Nanobody variants against an archaeal phage late-transcription coactivator

The target is a phage late-transcription coactivator from Archaea.

Target sequence: MPLQTQTSAEFFTKIQELVQETRLSYMDAVLHYCDQNGMEPETAAQLVNTKLKAQIREEAEELNFFPKTAKLPI

Starting nanobody, numbered sequentially like the target: EVQLLESGGGLVQPGGSLRLSCAASGFSINPKPSSWVRQAPGKGPEWVSGIIFILGETYYAASVKGRFTISRDNSKNTLYLQMNSLRAEDTAVYYCARVIFSGTELIYDPRGQGTLVTVSS

In silico complex, binder last:
């Protein structure tokens, strides 16, 4: 089972490499990795360590909490 | 085809509760960030709440924090908004939206007609 051979630290390193190679956000890089490797999102969520959470949270805080008025593409 | 179908709105008295549902089809909500936005009559759209599954974290506008709870049921591919302690100012059409991270931008992508919540005596 792939989960048995992969630590959260190894996962973070792979995501960092993917971000550098593709210029994706950390969030999109995790999702891209799951798609490329056939990994369930629940499995990926269990592998997200404190450092990776901090990166994704920082991105989310810069983007998600931010408009007092949301822009909707209508 | 990507579709979002909101339901659960209605007329409720101040202090009441409603639970909104957003059934998704054509994509899985599980891996993707999702949000609720609302538009009151005669006003611009307002972000209400968001969820980021990979972090296990939920986010709320200050105006609803402590009263609303976003959640989801992956087996039903459905996003929820539990609304408690409703106030007249919560009257709006509520839309669910998938959230697309486009480089340094975040795009809310609502696809449904919304569900009307009216809070009135």
């Amino acid at each position: 089972m792939p989960l048995q051979t992969q630590t959260s630290a190894e996962f973070f390193t792979k995501i960092q490499e993917l971000v550098q190679e593709t210029r994706l956000s950390y969030m999109d890089a995790v999702l891209h990795y799951c798609d490329q490797n056939g990994m369930e999102p629940e499995t990926a969520a269990q592998l997200v360590n404190t450092k990776l959470k901090a990166q994704i949270r920082e991105e989310a805080e810069e983007l998600n909490f931010f408009p007092k008025t949301a822009k909707l593409p209508i | 085809e990507v579709q979002l179908l909101e339901s659960g709105g209605g007329l409720v008295q101040p202090g009441g509760s409603l639970r909104l549902s957003c059934a998704a089809s054509g994509f899985s909500i599980n891996p993707k960030p999702s949000s609720w936005v609302r538009q009151a009559p005669g006003k611009g759209p307002e972000w209400v709440s968001g969820i980021i599954f990979i972090l296990g974290e939920t986010y709320y506008a200050a105006s609803v924090k402590g009263r609303f709870t976003i959640s989801r049921d992956n087996s039903k591919n459905t996003l929820y908004l539990q609304m408690n302690s409703l106030r007249a100012e919560d009257t709006a059409v509520y839309y669910c939206a998938r959230v697309i991270f486009s480089g340094t931008e975040l795009i809310y992508d609502p696809r449904g007609q919304g569900t009307l919540v009216t809070v009135s005596s």

The structures and binding effects described here may be plausible, but all are computed and none is measured.

What does I54Y do in the binder's CDR2 loop? Predicted binding is reduced, so the starting design remains the parent. I54 rests against target M27 and V30, whereas the tyrosine variant cannot be placed reliably. This hydrophobic spot may lack room for a large ring.

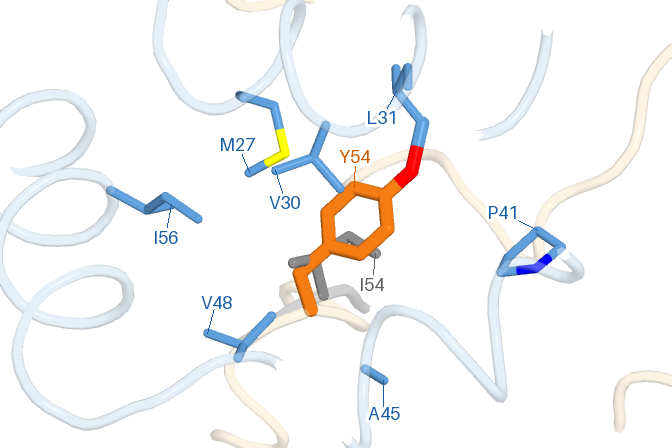
I54Y near target M27 and V30, with the old side chain gray, the new one orange and target residues blue. In every panel, a dashed line is a polar contact in that particular model; the text follows the consensus of the predictions, so the two can differ.

How does the neighbouring mutation F53P fare? It is predicted to bind better and becomes the parent. F53 lies against target P41 and E42, while proline makes no lasting contact. Elsewhere, binder P33 gains target F65 and binder P110 leaves target L72. Proline may help indirectly, by shaping CDR2.

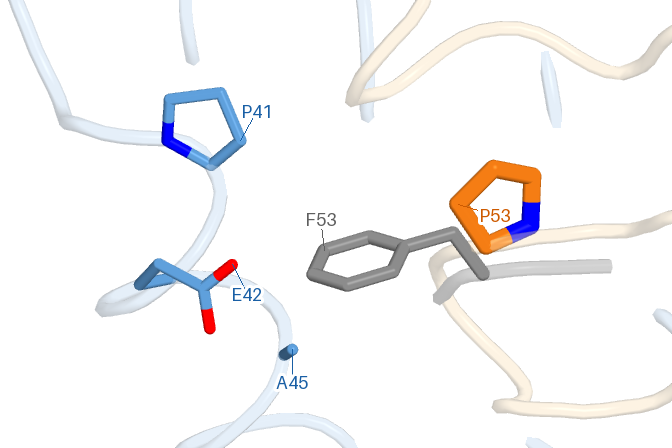
F53P beside target P41, E42 and A45.

What about P31A in CDR1? This variant is inferior by the score. Proline touches target L31 and P41, but alanine reaches only P41, and binder N30 loses its own packing there. The ring probably supplies both nonpolar surface and a useful restraint on the loop.

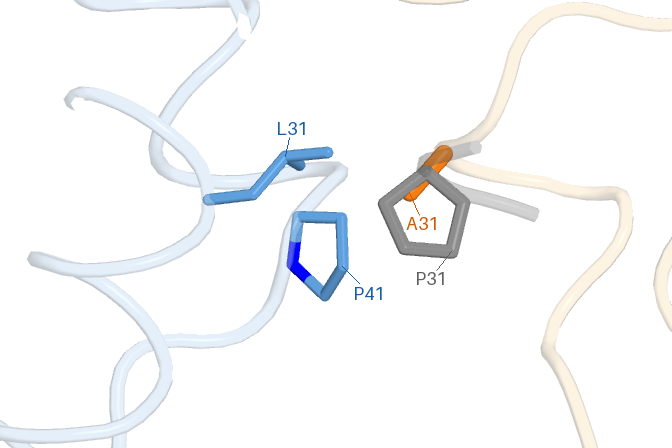
P31A with target L31 and P41.

What happens with F101Q in CDR3? Predicted affinity decreases sharply. F101 sits among target M27, A60, L63 and F65, with a backbone hydrogen bond to target S25. Glutamine retains only L63, suggesting that a polar amide cannot replace the ring in this hydrophobic cluster.

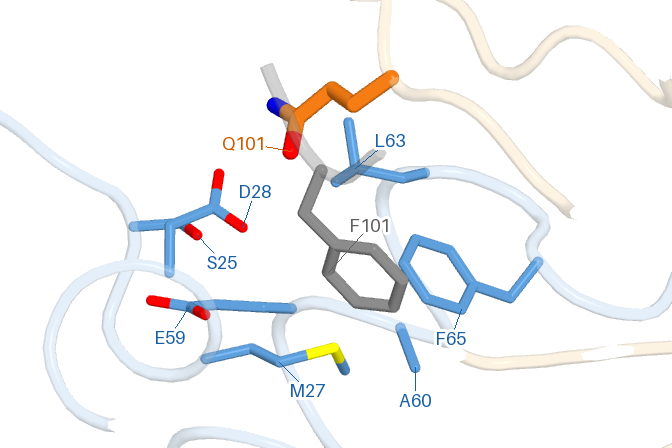
F101Q among target S25, M27, A60, L63 and F65.

How does I54S compare with the parent? It is predicted to bind far worse. No dependable arrangement emerges once the isoleucine against target M27 and V30 is gone. Taken with tyrosine, the small, polar serine suggests a need for a medium-sized aliphatic side chain.

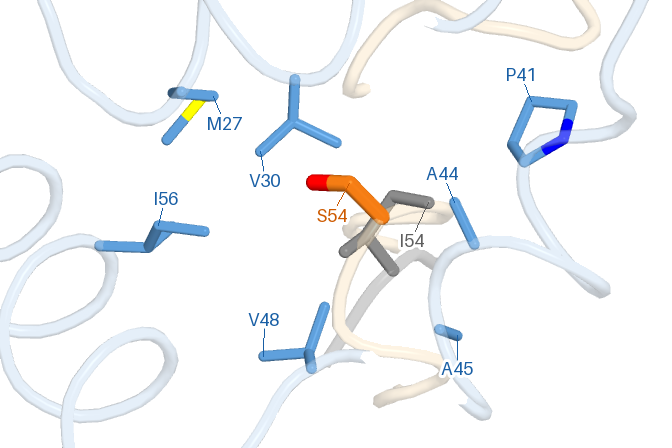
I54S near target M27, V30 and A44.

What is the effect of L106P in CDR3? Predicted binding is greatly reduced. Proline keeps leucine's contacts with target L63 and F65 and adds N64. However, binder W47 and F101 lose their hydrogen bonds to target F65 and S25, respectively, and binder Y59 slips off F65. A constrained backbone here may disturb the surrounding interface.

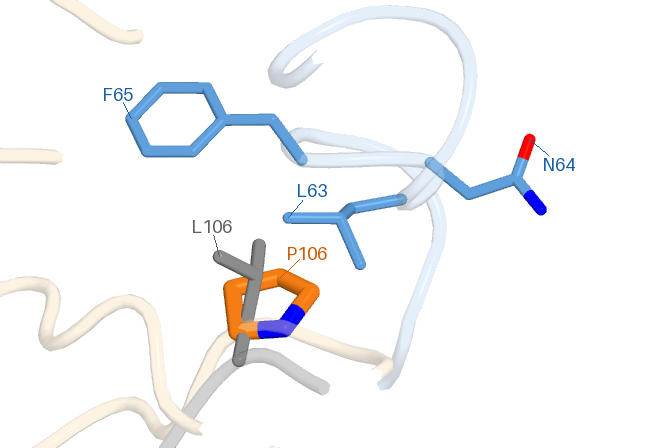
L106P beside target L63, N64 and F65.

Does Y59K in CDR2 make a difference? Predicted affinity decreases. Tyrosine contacts target F65 and F66, while lysine holds only F66, and binder W47 loses its hydrogen bond to the F65 backbone. A flexible, charged chain seems a poor partner for these two rings.

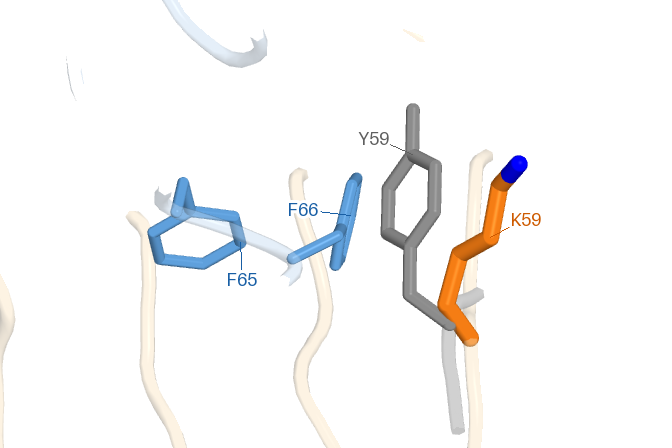
Y59K with target F65 and F66.

Where does L106D stand? It is inferior to the parent by the score. Aspartate gives up leucine's packing against target L63 and F65 and finds no stable partner, as might be expected of a charge facing a nonpolar surface. Binder I107 picks up target N64 and F65, apparently without making up the loss.

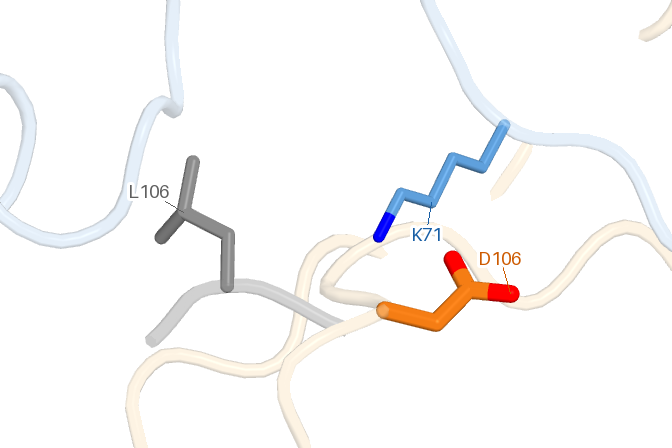
L106D near target K71, with the old binder laid onto the new pose.

What comes of F101V? The variant is far inferior by the score. Its placement is too uncertain to assign new contacts. Valine is hydrophobic, but is probably too short to span target M27, A60, L63 and F65 as phenylalanine does.

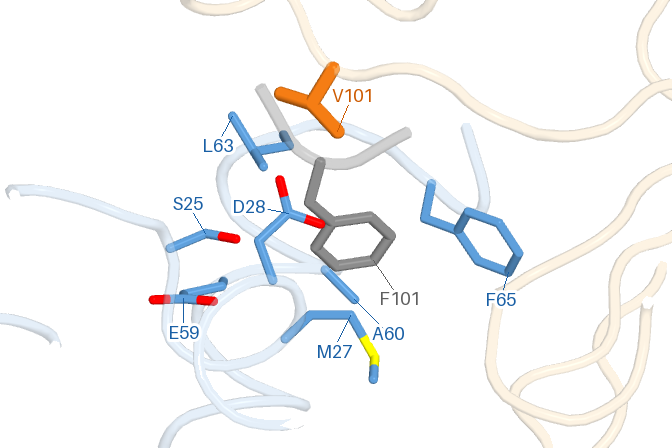
F101V laid onto the earlier design's pose, among target M27, A60, L63 and F65.

How does L55T in CDR2 perform? Predicted binding is reduced. Threonine still touches target K53 and I56, as leucine does, so the local contacts explain little. Its smaller nonpolar surface may matter, as may losses elsewhere: binder P31 leaves target L31, and binder F101 no longer bonds to target S25.

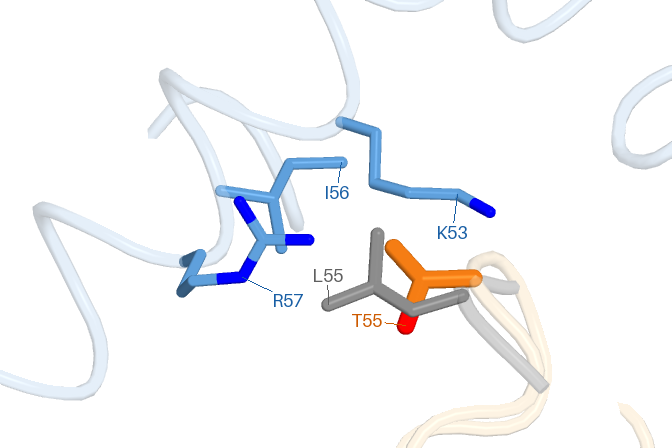
L55T beside target K53, I56 and R57.

And Y59L? Predicted affinity decreases steeply. Leucine keeps neither of tyrosine's partners, target F65 and F66, and binder P33 and W47 also lose interactions with that pair. Together with the lysine result, this suggests that tyrosine's reach and flat ring matter beyond simple hydrophobicity.

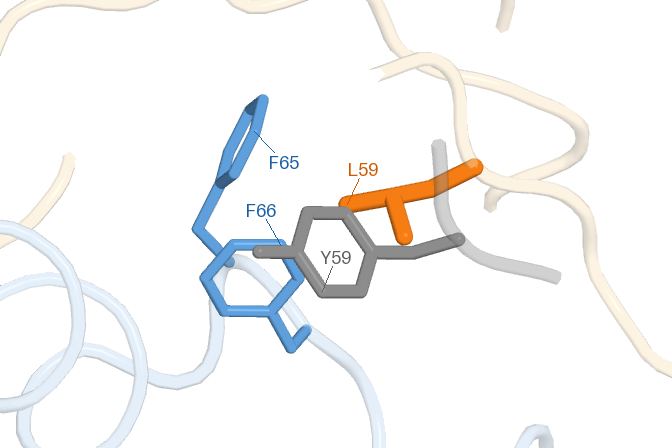
Y59L with target F65 and F66.

What does Y108I change in CDR3? The variant is predicted to bind worse. Both side chains touch target L72, leaving no clear local explanation. The cost may be indirect, since binder P33 loses target M27 and binder F101 loses its hydrogen bond to target S25.

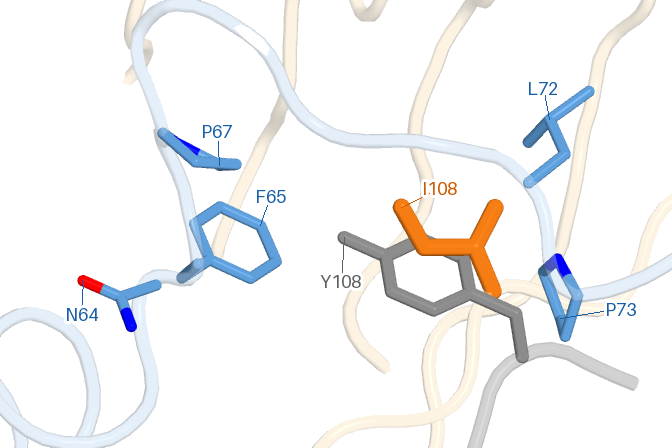
Y108I near target P67, L72 and P73.

How does L106F turn out? It is inferior by the score. Phenylalanine meets the same target residues as leucine, L63 and F65, but the hydrogen bonds from binder W47 to target F65 and from binder F101 to target S25 disappear. The bulkier ring may displace its neighbours.

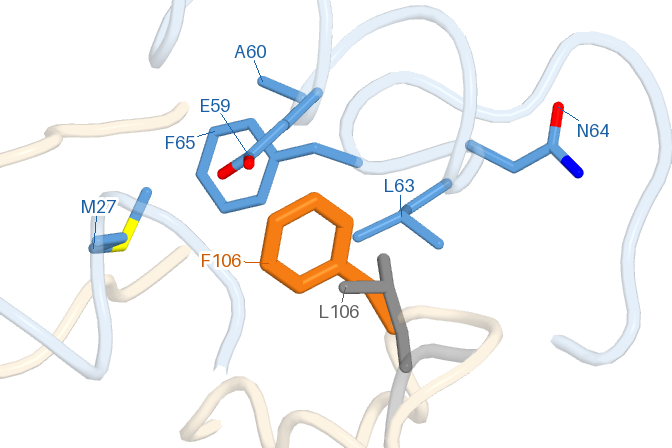
L106F beside target L63, N64 and F65.

What follows from K32Y in CDR1? Predicted binding is improved, and the mutation joins F53P in the parent. Lysine only grazes target L31, whereas tyrosine settles against it. With no other contact changing, the likely benefit is a broad ring covering this nonpolar helix residue.

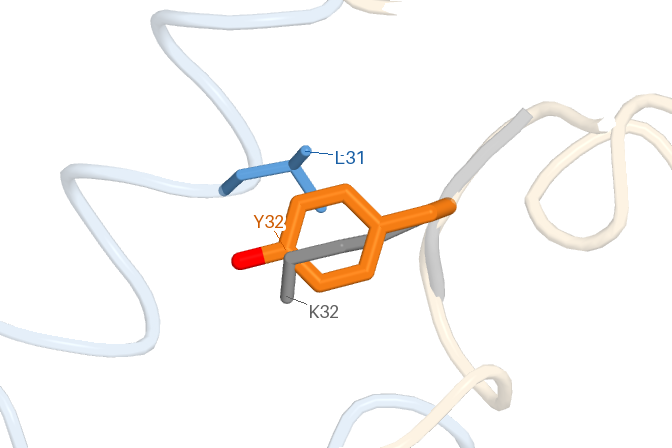
K32Y next to target L31.

What is the result of L55I? Predicted affinity increases, and this variant becomes the parent. Isoleucine keeps target K53 and I56, gives up R57 and adds a backbone hydrogen bond to K53, while binder I54 gains target P41. Threonine also branches near the backbone, so the benefit probably depends on combining that shape with a fully nonpolar side chain.

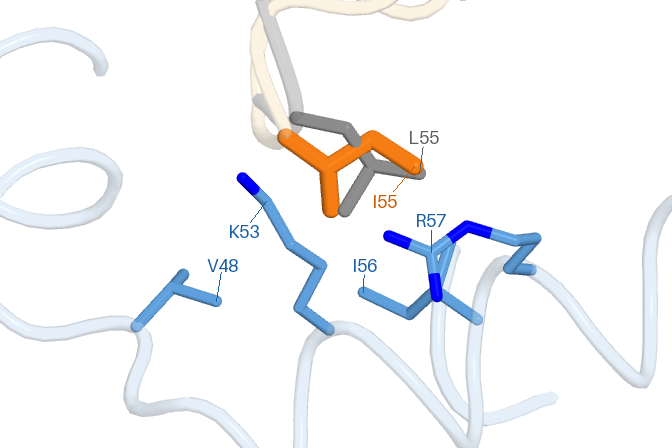
L55I among target V48, K53, I56 and R57.

Does the charge reversal E105K in CDR3 matter? Predicted binding is essentially unchanged, and the parent keeps E105. Either residue merely brushes target L63, so the charge here appears to contribute little.

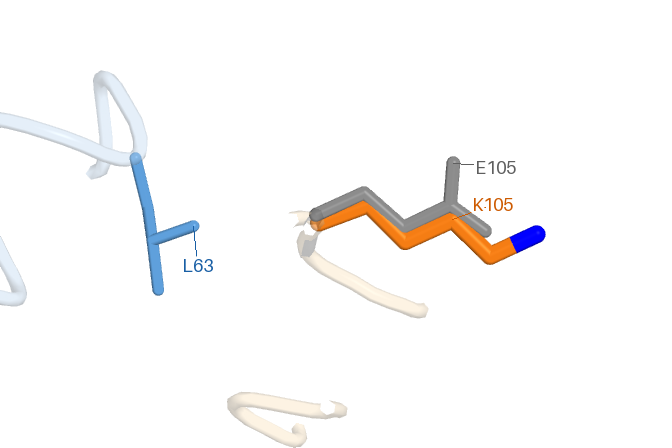
E105K near target L63.

How does F101K fare? It is predicted to bind much worse. Lysine forms a salt bridge with target D28 and retains L63, but loses target M27, A60 and F65 and the bond to S25. The binder also shifts, and its N30 parts from target P41 and E42. One charge pair seems a poor trade for the ring's packing.

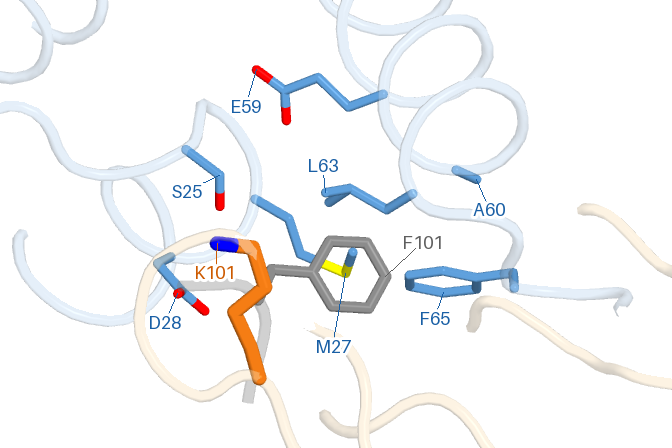
F101K among target M27, D28, L63 and F65.

What about E57W in CDR2? Predicted affinity decreases. Tryptophan lies against target R57 but cannot keep glutamate's salt bridge to it, and binder Y59 loses target F65. Here a complementary charge appears more useful than added surface.

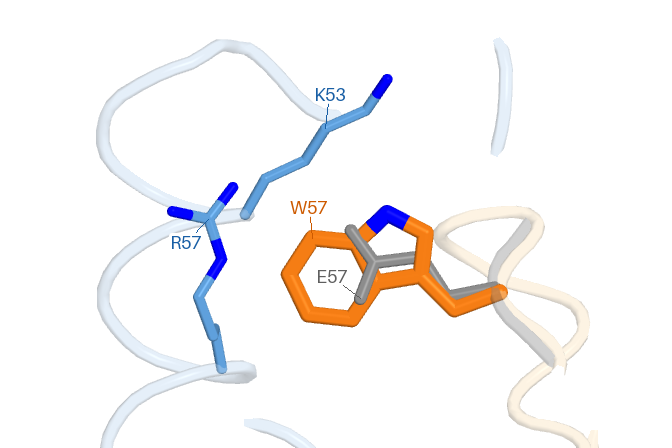
E57W with target K53 and R57.

What does G50W do at the base of CDR2? Predicted binding is strongly reduced. Glycine scarcely meets target F65, while tryptophan reaches target A60 and N64. Meanwhile binder P33, W47 and I52 all lose interactions with F65, suggesting that glycine leaves the space this target residue needs.

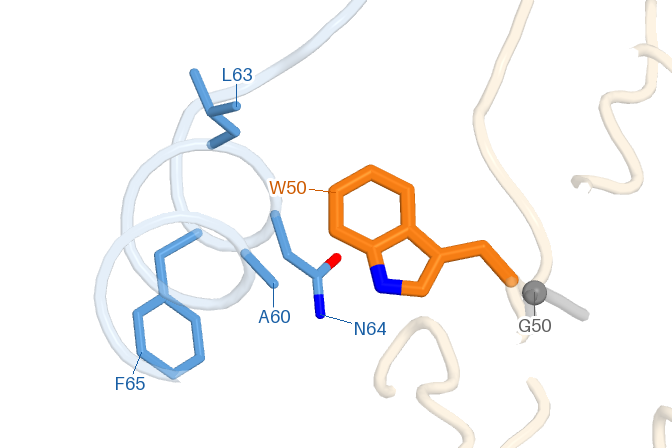
G50W near target A60, L63, N64 and F65.

Which design is best overall? It carries K32Y/F53P/L55I, is far superior to the start by the score, and has a confidently predicted interface.

Its sequence: EVQLLESGGGLVQPGGSLRLSCAASGFSINPYPSSWVRQAPGKGPEWVSGIIPIIGETYYAASVKGRFTISRDNSKNTLYLQMNSLRAEDTAVYYCARVIFSGTELIYDPRGQGTLVTVSS

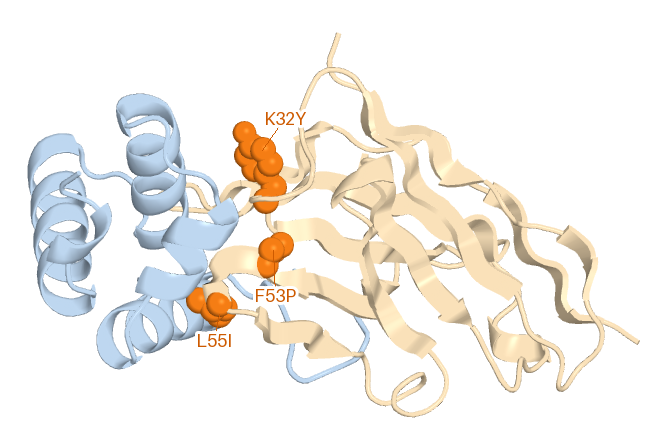
The whole final complex, with the target pale blue, the binder pale orange and the K32Y/F53P/L55I side chains as orange spheres.

What does this target want from a binder? The predictions favor a close hydrophobic fit around target M27, L63, F65 and F66. On the binder, that means aromatic rings at F101 and Y59, leucine at 106 and isoleucine at 54, with W47 bonding to the target backbone and G50 leaving room. Around this core, they favor binder P31 and Y32 against target L31, proline at 53, isoleucine at 55 against target K53 and I56, tyrosine at 108, and the acidic E57 opposite target R57.

The predictions disfavor polar or charged replacements at the hydrophobic positions, extra bulk at binder 50, 54 or 106, proline at 106, and loss of the ring at 59 or 101. New contacts are not expected to help if they come at the expense of the packing around target F65.